# Designing a minibinder against a Fusobacteriaceae carbohydrate deacetylase

The target is a carbohydrate deacetylase from Fusobacteriaceae.

Target sequence: MKKKLIVNADDFGLSPGVNKGIVEAYLNGILSSTTLMVNQPYAEHAVELYQNYSNLGLGIHLTFDKGKSLFGVSSLTDSEGNFKRYKLLLESGRKEDFIREIEAQIFRFEELCGKMPTHMDSHHHIHIRIKEAFEAIQVISKKYNLKYRKNDELIGEFYEDNVSLSNFYSLIDTKDTEVIEFMCHPAIVDTTLLETSSYSYKREEELKILTSSEVKNYVKDRYILMSYDGKIKNDVNY

Starting binder sequence: MKLIIDENVTKEEVLRFLFSQAGGVPDDDRDDLEKKTIEQLKEIAEKWQDGEFPSAFDLLEYADKLS

Modelled complex:
């Protein structure tokens, strides 16, 4: 029996090169899903590209530690509405403010995309790591009938020095859950990405691996490749 | 992936190993790890490779408590 696999690219919307690299990984590789950062400057560019690829799963990449809050000034922000850094979020972030912010980001997502997201995850895993954010995403999940990324289903180690073909193989088969999510960050590196993110050049190696014939064949033979809304990706060609 | 932890491993190598396991960390986690001594970083990496942490997030929590 083939296990179910979701290959999700985080950070859709972060830069034009990230957006293009994610589309490339979908068109020519094993990418089946991506999550959009609705508060980032290139979210509209991401949505423009997405219009041509409606079978790509499109979730929301909830962001609480980069850029401006969409709700406004709260326990999550400084006095100007800029998100606090992680440690301050952990110390002072209130559940109620996380709920309001998640709702604001979902409403922006719906405004941009014309539909609800397929699922939720969060930049830097905030919804997993911060108790108040975890409780908030559970409230939102129930209210809007939205799934969210769960740590026990997640392969999150394909990153930095772990980005290699051999490590792809050693990681992909490590989970025994019914559904497995493989997190990635493919991109074409551009000036915007270099200025805004500490993780840059290895994203091109991720893109190369995810689009290789060897990886496509491996996944095709062993997994049902899908998105959170249950759509199966049938266009992986060999 | 296993890191060979001996007297020759560099602080930079141990840091990249730890960052790789977490799949990315916020800037202040990165800053805090970079401030630790090589001895502290080796201890964290050894515990990780020995399976003492259920997840990379437990690793980061342990690191935060280490003084």

Every structure here is a computed model of binder and target together, and every binding outcome is a prediction, not a measurement.

## The binder's central loop and second helix

True or false: the P26E variant would outperform the incumbent, the best design so far, which for now is the starting binder. False, it is predicted to do far worse. The binder's P26 sits in a loop, resting against the target's Y86 and H124. With glutamate there, the model finds no reliable way to dock the binder. A flexible, charged side chain may be a poor substitute for a compact, nonpolar ring between these aromatic residues.

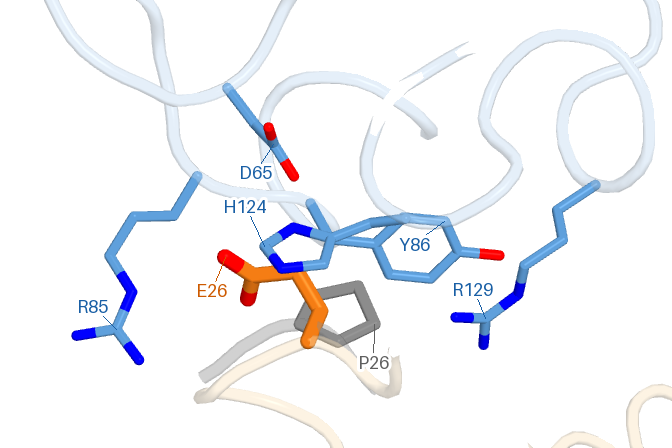
P26E beside the target's D65, R85, Y86, H124 and R129, with the old side chain gray, the new one orange and target residues blue. Here and below, any dashes link polar atoms that lie close in one sampled model; the text counts only contacts that most of the models share.

Compared with the incumbent, does G24D improve binding? Yes, predicted binding improves. Glycine in this binder loop only grazes the target's Y159, whereas aspartate lies against Y159 and H185 and hydrogen-bonds to H185. Elsewhere, the binder's D28 and R30 gain salt bridges to the target's R85 and E160, while its R16 stops packing on D161 and its S20 loses a bond to the Y159 backbone. The gains apparently outweigh both these losses and the nearby negative charge of the target's D11. G24D is carried forward.

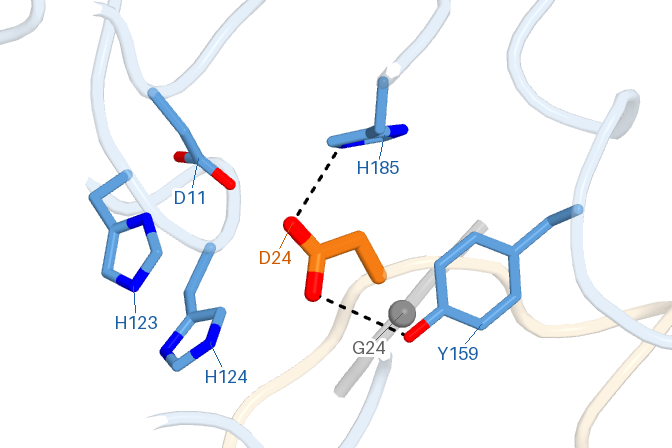
G24D with the target's D11, H123, H124, Y159 and H185.

Does D28E weaken binding? No, it is predicted to strengthen it. In the binder's second helix, either acid lies along the target's R85, Y86 and K87 and hydrogen-bonds to the backbone of the latter two. Glutamate gives up the salt bridge to R85, but the neighboring binder residue D27 gains a hydrogen bond to the target's S198. Perhaps the longer side chain lets the helix settle more favorably. D28E joins the incumbent.

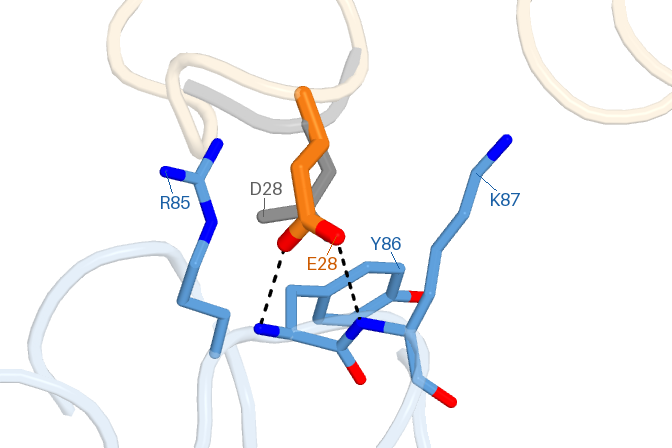
D28E with the target's R85, Y86 and K87.

## The binder's N-terminus and first helix

Is the M1Y variant a stronger binder than the incumbent? No, the two are predicted to be equivalent. The binder's first residue leans on the target's D161 and N162 as either methionine or tyrosine. The variant adds backbone hydrogen bonds to the target's N162 and N167, but extra contacts at a chain end, which is often mobile, may be worth little. M1 stays.

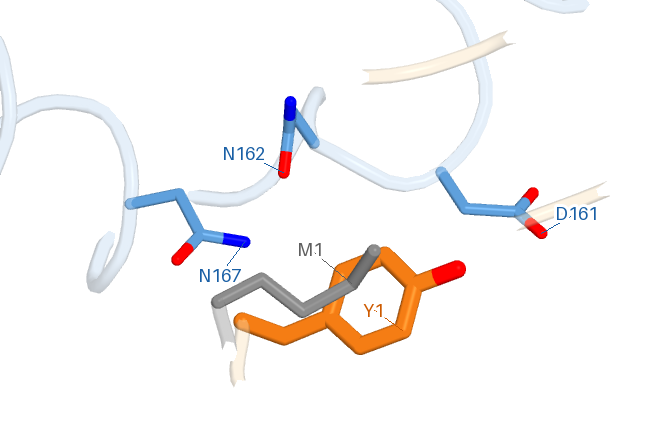
M1Y with the target's D161, N162 and N167.

True or false: S20R would outperform the incumbent. False, it is expected to fall far short. Serine in the binder's first helix hydrogen-bonds to the backbone of the target's D161. Arginine loses that bond, though its own backbone still bonds to the target's N162. The binder's Q21 also lets go of N162, and its M1 leaves D161. A positive charge might seem suited to this acidic target loop, but arginine is probably too bulky for so close an approach.

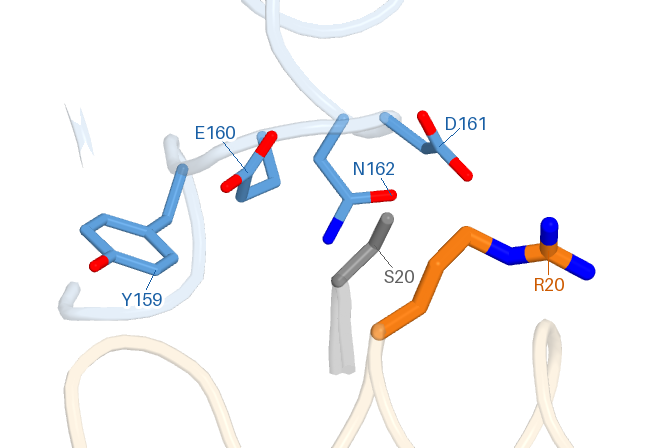
S20R with the target's Y159, E160, D161 and N162.

## Across the binding face and beyond its edges

Does combining R16F, E28A, F57L and D64Y improve on the incumbent? No, predicted binding declines steeply. The binder's R16 and D64 lose their salt bridges to the target's D161 and K87, and the aromatic replacements make only glancing contact. Alanine at 28 keeps just the packing on the target's Y86. Leucine at 57, in the fourth helix, still meets the target's H125, I128 and R129, but not N151.

The binder's W48 and S55 find new partners in the target's E157 and N151, while its D27, R30 and D32 lose their polar links. Stripping charges from such a polar interface is a plausible cause, though no single mutation can take the blame.

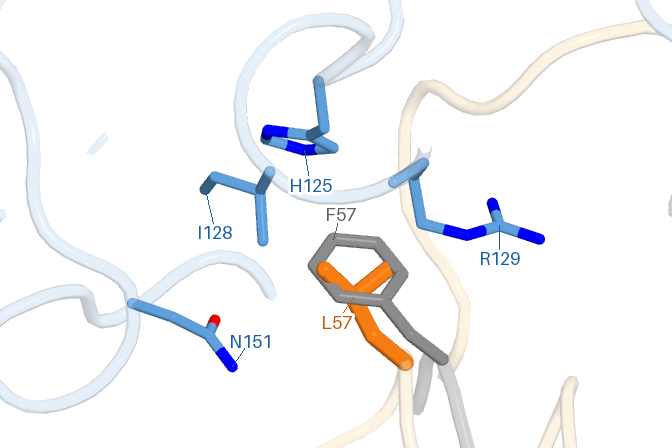
F57L with the target's H125, I128, R129 and N151.

Does K11R weaken binding? No, modeled binding looks unaffected. Neither lysine nor arginine at this spot in the binder's first helix makes lasting contact with the target, and the charge is preserved. The incumbent keeps K11.

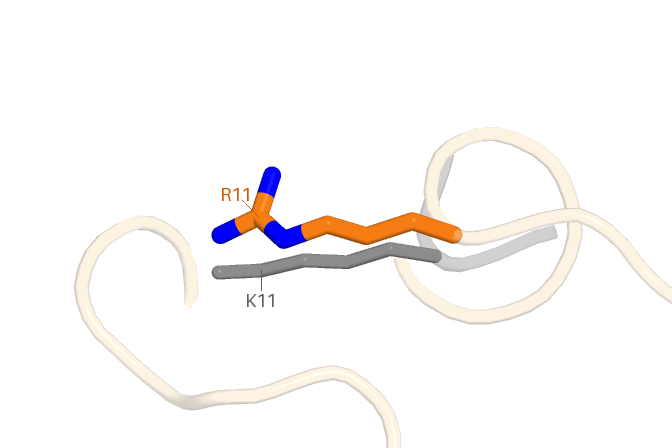
K11R, with no target residue close enough to be drawn.

Is the L60S variant a stronger binder than the incumbent? No, it is predicted to be far weaker. L60, in the binder's fourth helix, only brushes the target's R129, yet with serine no dependable bound arrangement emerges. So small a contact does not explain the result. Leucine may support the binder's own fold in a way that a small, polar serine cannot.

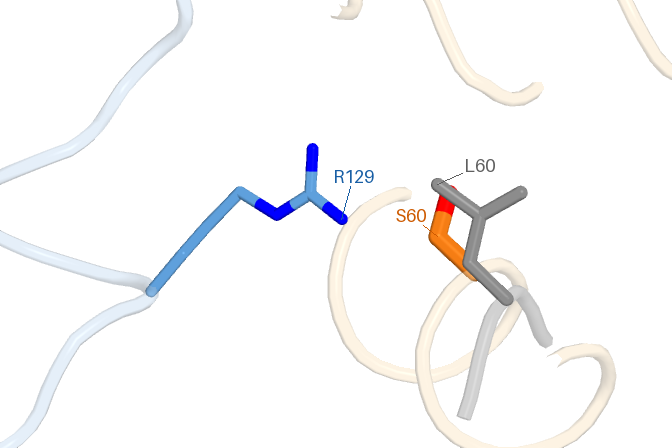
L60S with the target's R129.

## Facing the target's D161 and N162

True or false: R16A would outperform the incumbent. False, it is predicted to underperform. Arginine in the binder's first helix forms a salt bridge with the target's D161, which alanine can hardly reach. The binder's M1 also shifts from D161 to the target's L171. This round changes position 16 alone, so it suggests that the charge pair is useful, and it fits the loss of the same pair with phenylalanine.

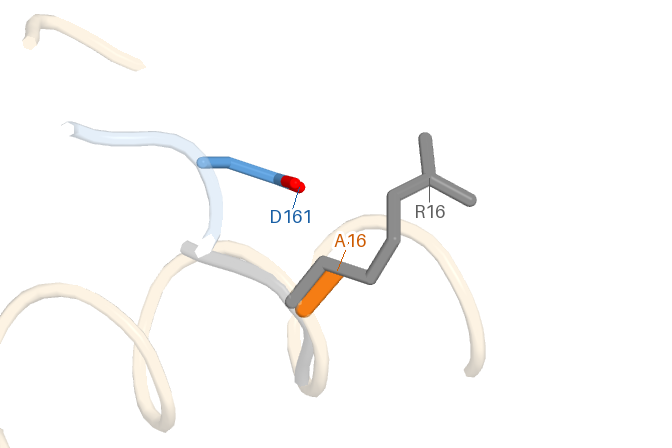
R16A with the target's D161.

Set against the incumbent, does Q21Y improve binding? No, computed binding declines sharply. The binder's Q21 hydrogen-bonds to the target's N162, whereas tyrosine merely rests against it. The binder's R16 gains packing on D161, but its D27 loses the target's S198 and its F57 loses N151. These distant changes suggest that the large ring shifts the whole binder, besides removing a well-matched amide.

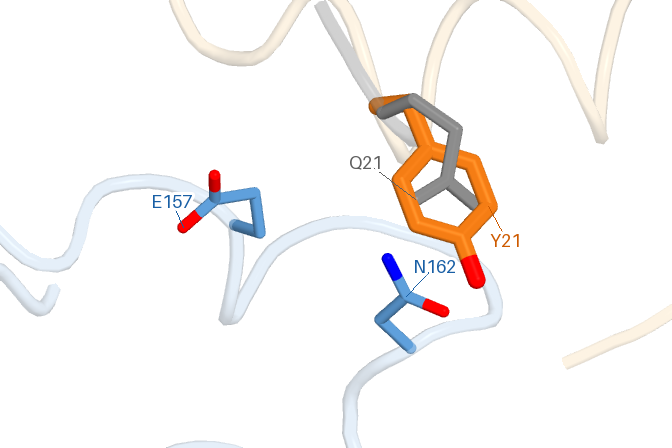
Q21Y with the target's E157 and N162.

## The binder's second helix and its surroundings

Do F19V, R30K, D31E and P54K together weaken binding? No, they are predicted to strengthen it. The clearest change is in the binder's second helix, where R30 pairs with the target's E160 but K30 instead hydrogen-bonds to Y159 and S198. Glutamate at 31 preserves the salt bridge to the target's R85.

Valine at 19, like phenylalanine, only skims the target near Y159, and loop position 54 has no lasting contact either way. The binder's D24 loses a hydrogen bond to Y159. Lysine's new partners could explain the gain, but no variant tests it alone. All four mutations are carried forward.

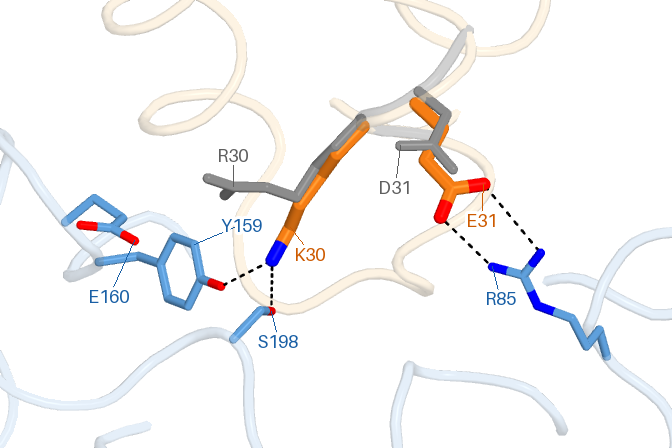
R30K and D31E with the target's R85, Y159, E160 and S198.

Is a variant with D24A, P26E, E28F and D32F a stronger binder than the incumbent? No, it is predicted to be much weaker, and the model cannot place it on the target with confidence. These mutations alter the binder residues that hold the target's H185, H124, the R85 to K87 stretch and the K87 charge, respectively. P26E alone had a similar effect earlier, so this round says little about the other three individually.

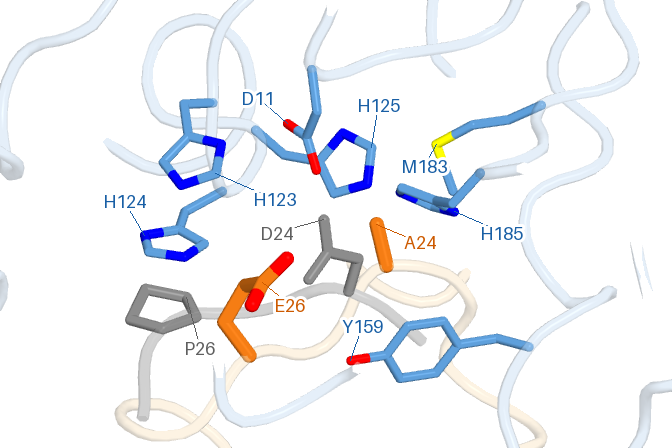
D24A and P26E with the target's D11, H123, H124, H125, Y159, M183 and H185.

True or false: V25I, P26A, D27E and D64E together would outperform the incumbent. False, the variant is expected to underperform. In the binder's loop, alanine at 26 still packs against the target's Y86 and H124. Isoleucine at 25 grazes only H124, where valine also brushes H125 and R129. Glutamate at 27 keeps the bond to the target's S198, and the binder's D24 regains its bond to Y159.

Glutamate at 64, however, loses the salt bridge to the target's K87, so keeping a charge does not guarantee keeping its partner. That loss or a looser loop without proline could be responsible, and this round cannot separate them.

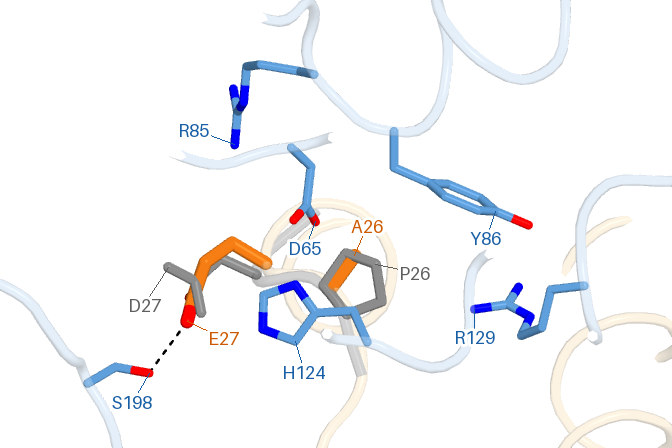
P26A and D27E with the target's D65, R85, Y86, H124, R129 and S198.

## The binder's fourth and first helices

Compared with the incumbent, does E61D improve binding? No, predicted binding is on a par. This position in the binder's fourth helix has no persistent target contact with either acid, so shortening it probably disturbs little. E61 stays.

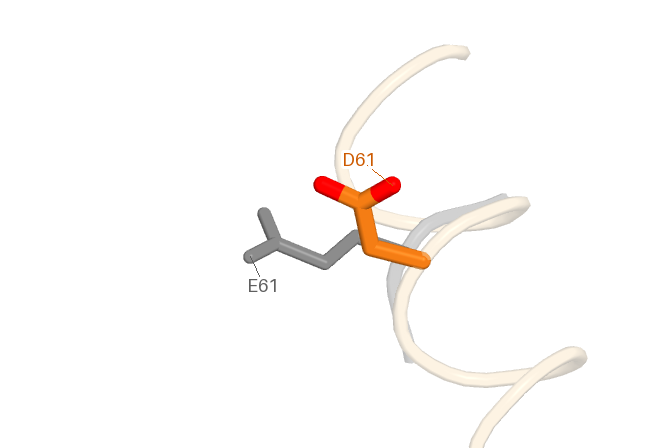
E61D, with no target residue close enough to be drawn.

Does S20A weaken binding? No, predicted binding looks unaffected. Alanine cannot make serine's hydrogen bond to the backbone of the target's D161, but it nestles against D161 and N162 and keeps its own backbone bond to N162. Read alongside S20R, this suggests that small size matters more here than the hydroxyl. The incumbent keeps S20.

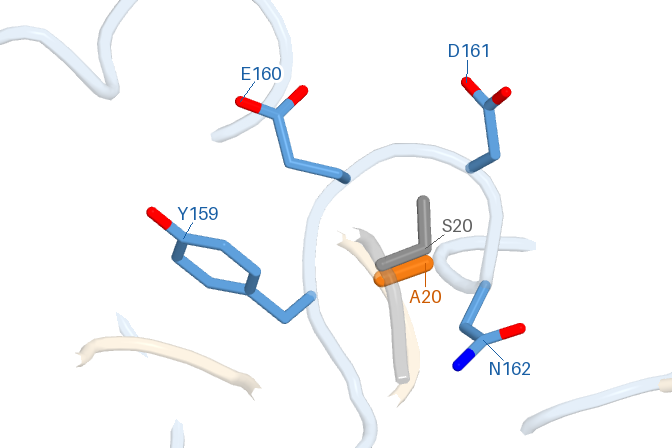
S20A with the target's Y159, E160, D161 and N162.

## What this target wants from a binder

The best design overall carries F19V, G24D, D28E, R30K, D31E and P54K. It is predicted to bind far better than the starting design, with a confidently modeled interface.

Final binder sequence: MKLIIDENVTKEEVLRFLVSQAGDVPDEDKEDLEKKTIEQLKEIAEKWQDGEFKSAFDLLEYADKLS

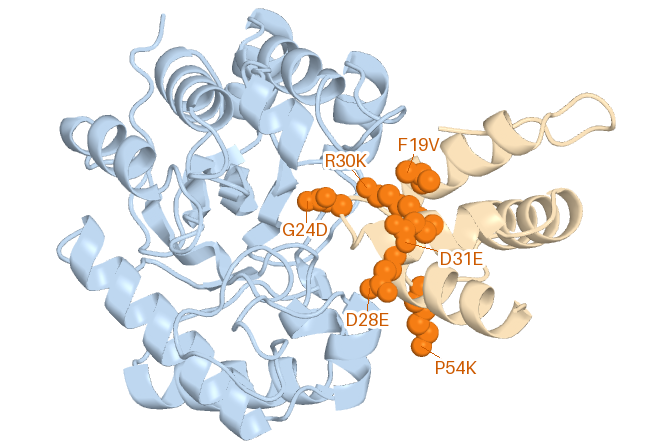
The whole final complex, with the target pale blue, the binder pale orange and the side chains that differ from the start as orange spheres.

The predictions favor a binder that complements two oppositely charged regions. On the target's basic side, the binder's E28 grips the backbone of Y86 and K87, while E31 pairs with R85, D32 and D64 with K87, and D29 with R129. At the target's acidic loop, they favor arginine at binder position 16 for D161, a small serine or alanine at 20, and glutamine at 21 for N162.

Between these regions, the models favor aspartate at binder position 24 against the target's H185, and proline at 26 against Y86 and H124. The binder's D27 and K30 bond to the target's S198, and its F57 covers H125, I128, R129 and N151, though none of these three is tested alone.

The predictions argue against glutamate at 26, bulky replacements at 20 and 21, removing the charge at 16, and trading several charged contacts for nonpolar side chains at once. They also favor keeping leucine at 60 despite its slight contact, while the substitutions tried at 1, 11 and 61 make little difference.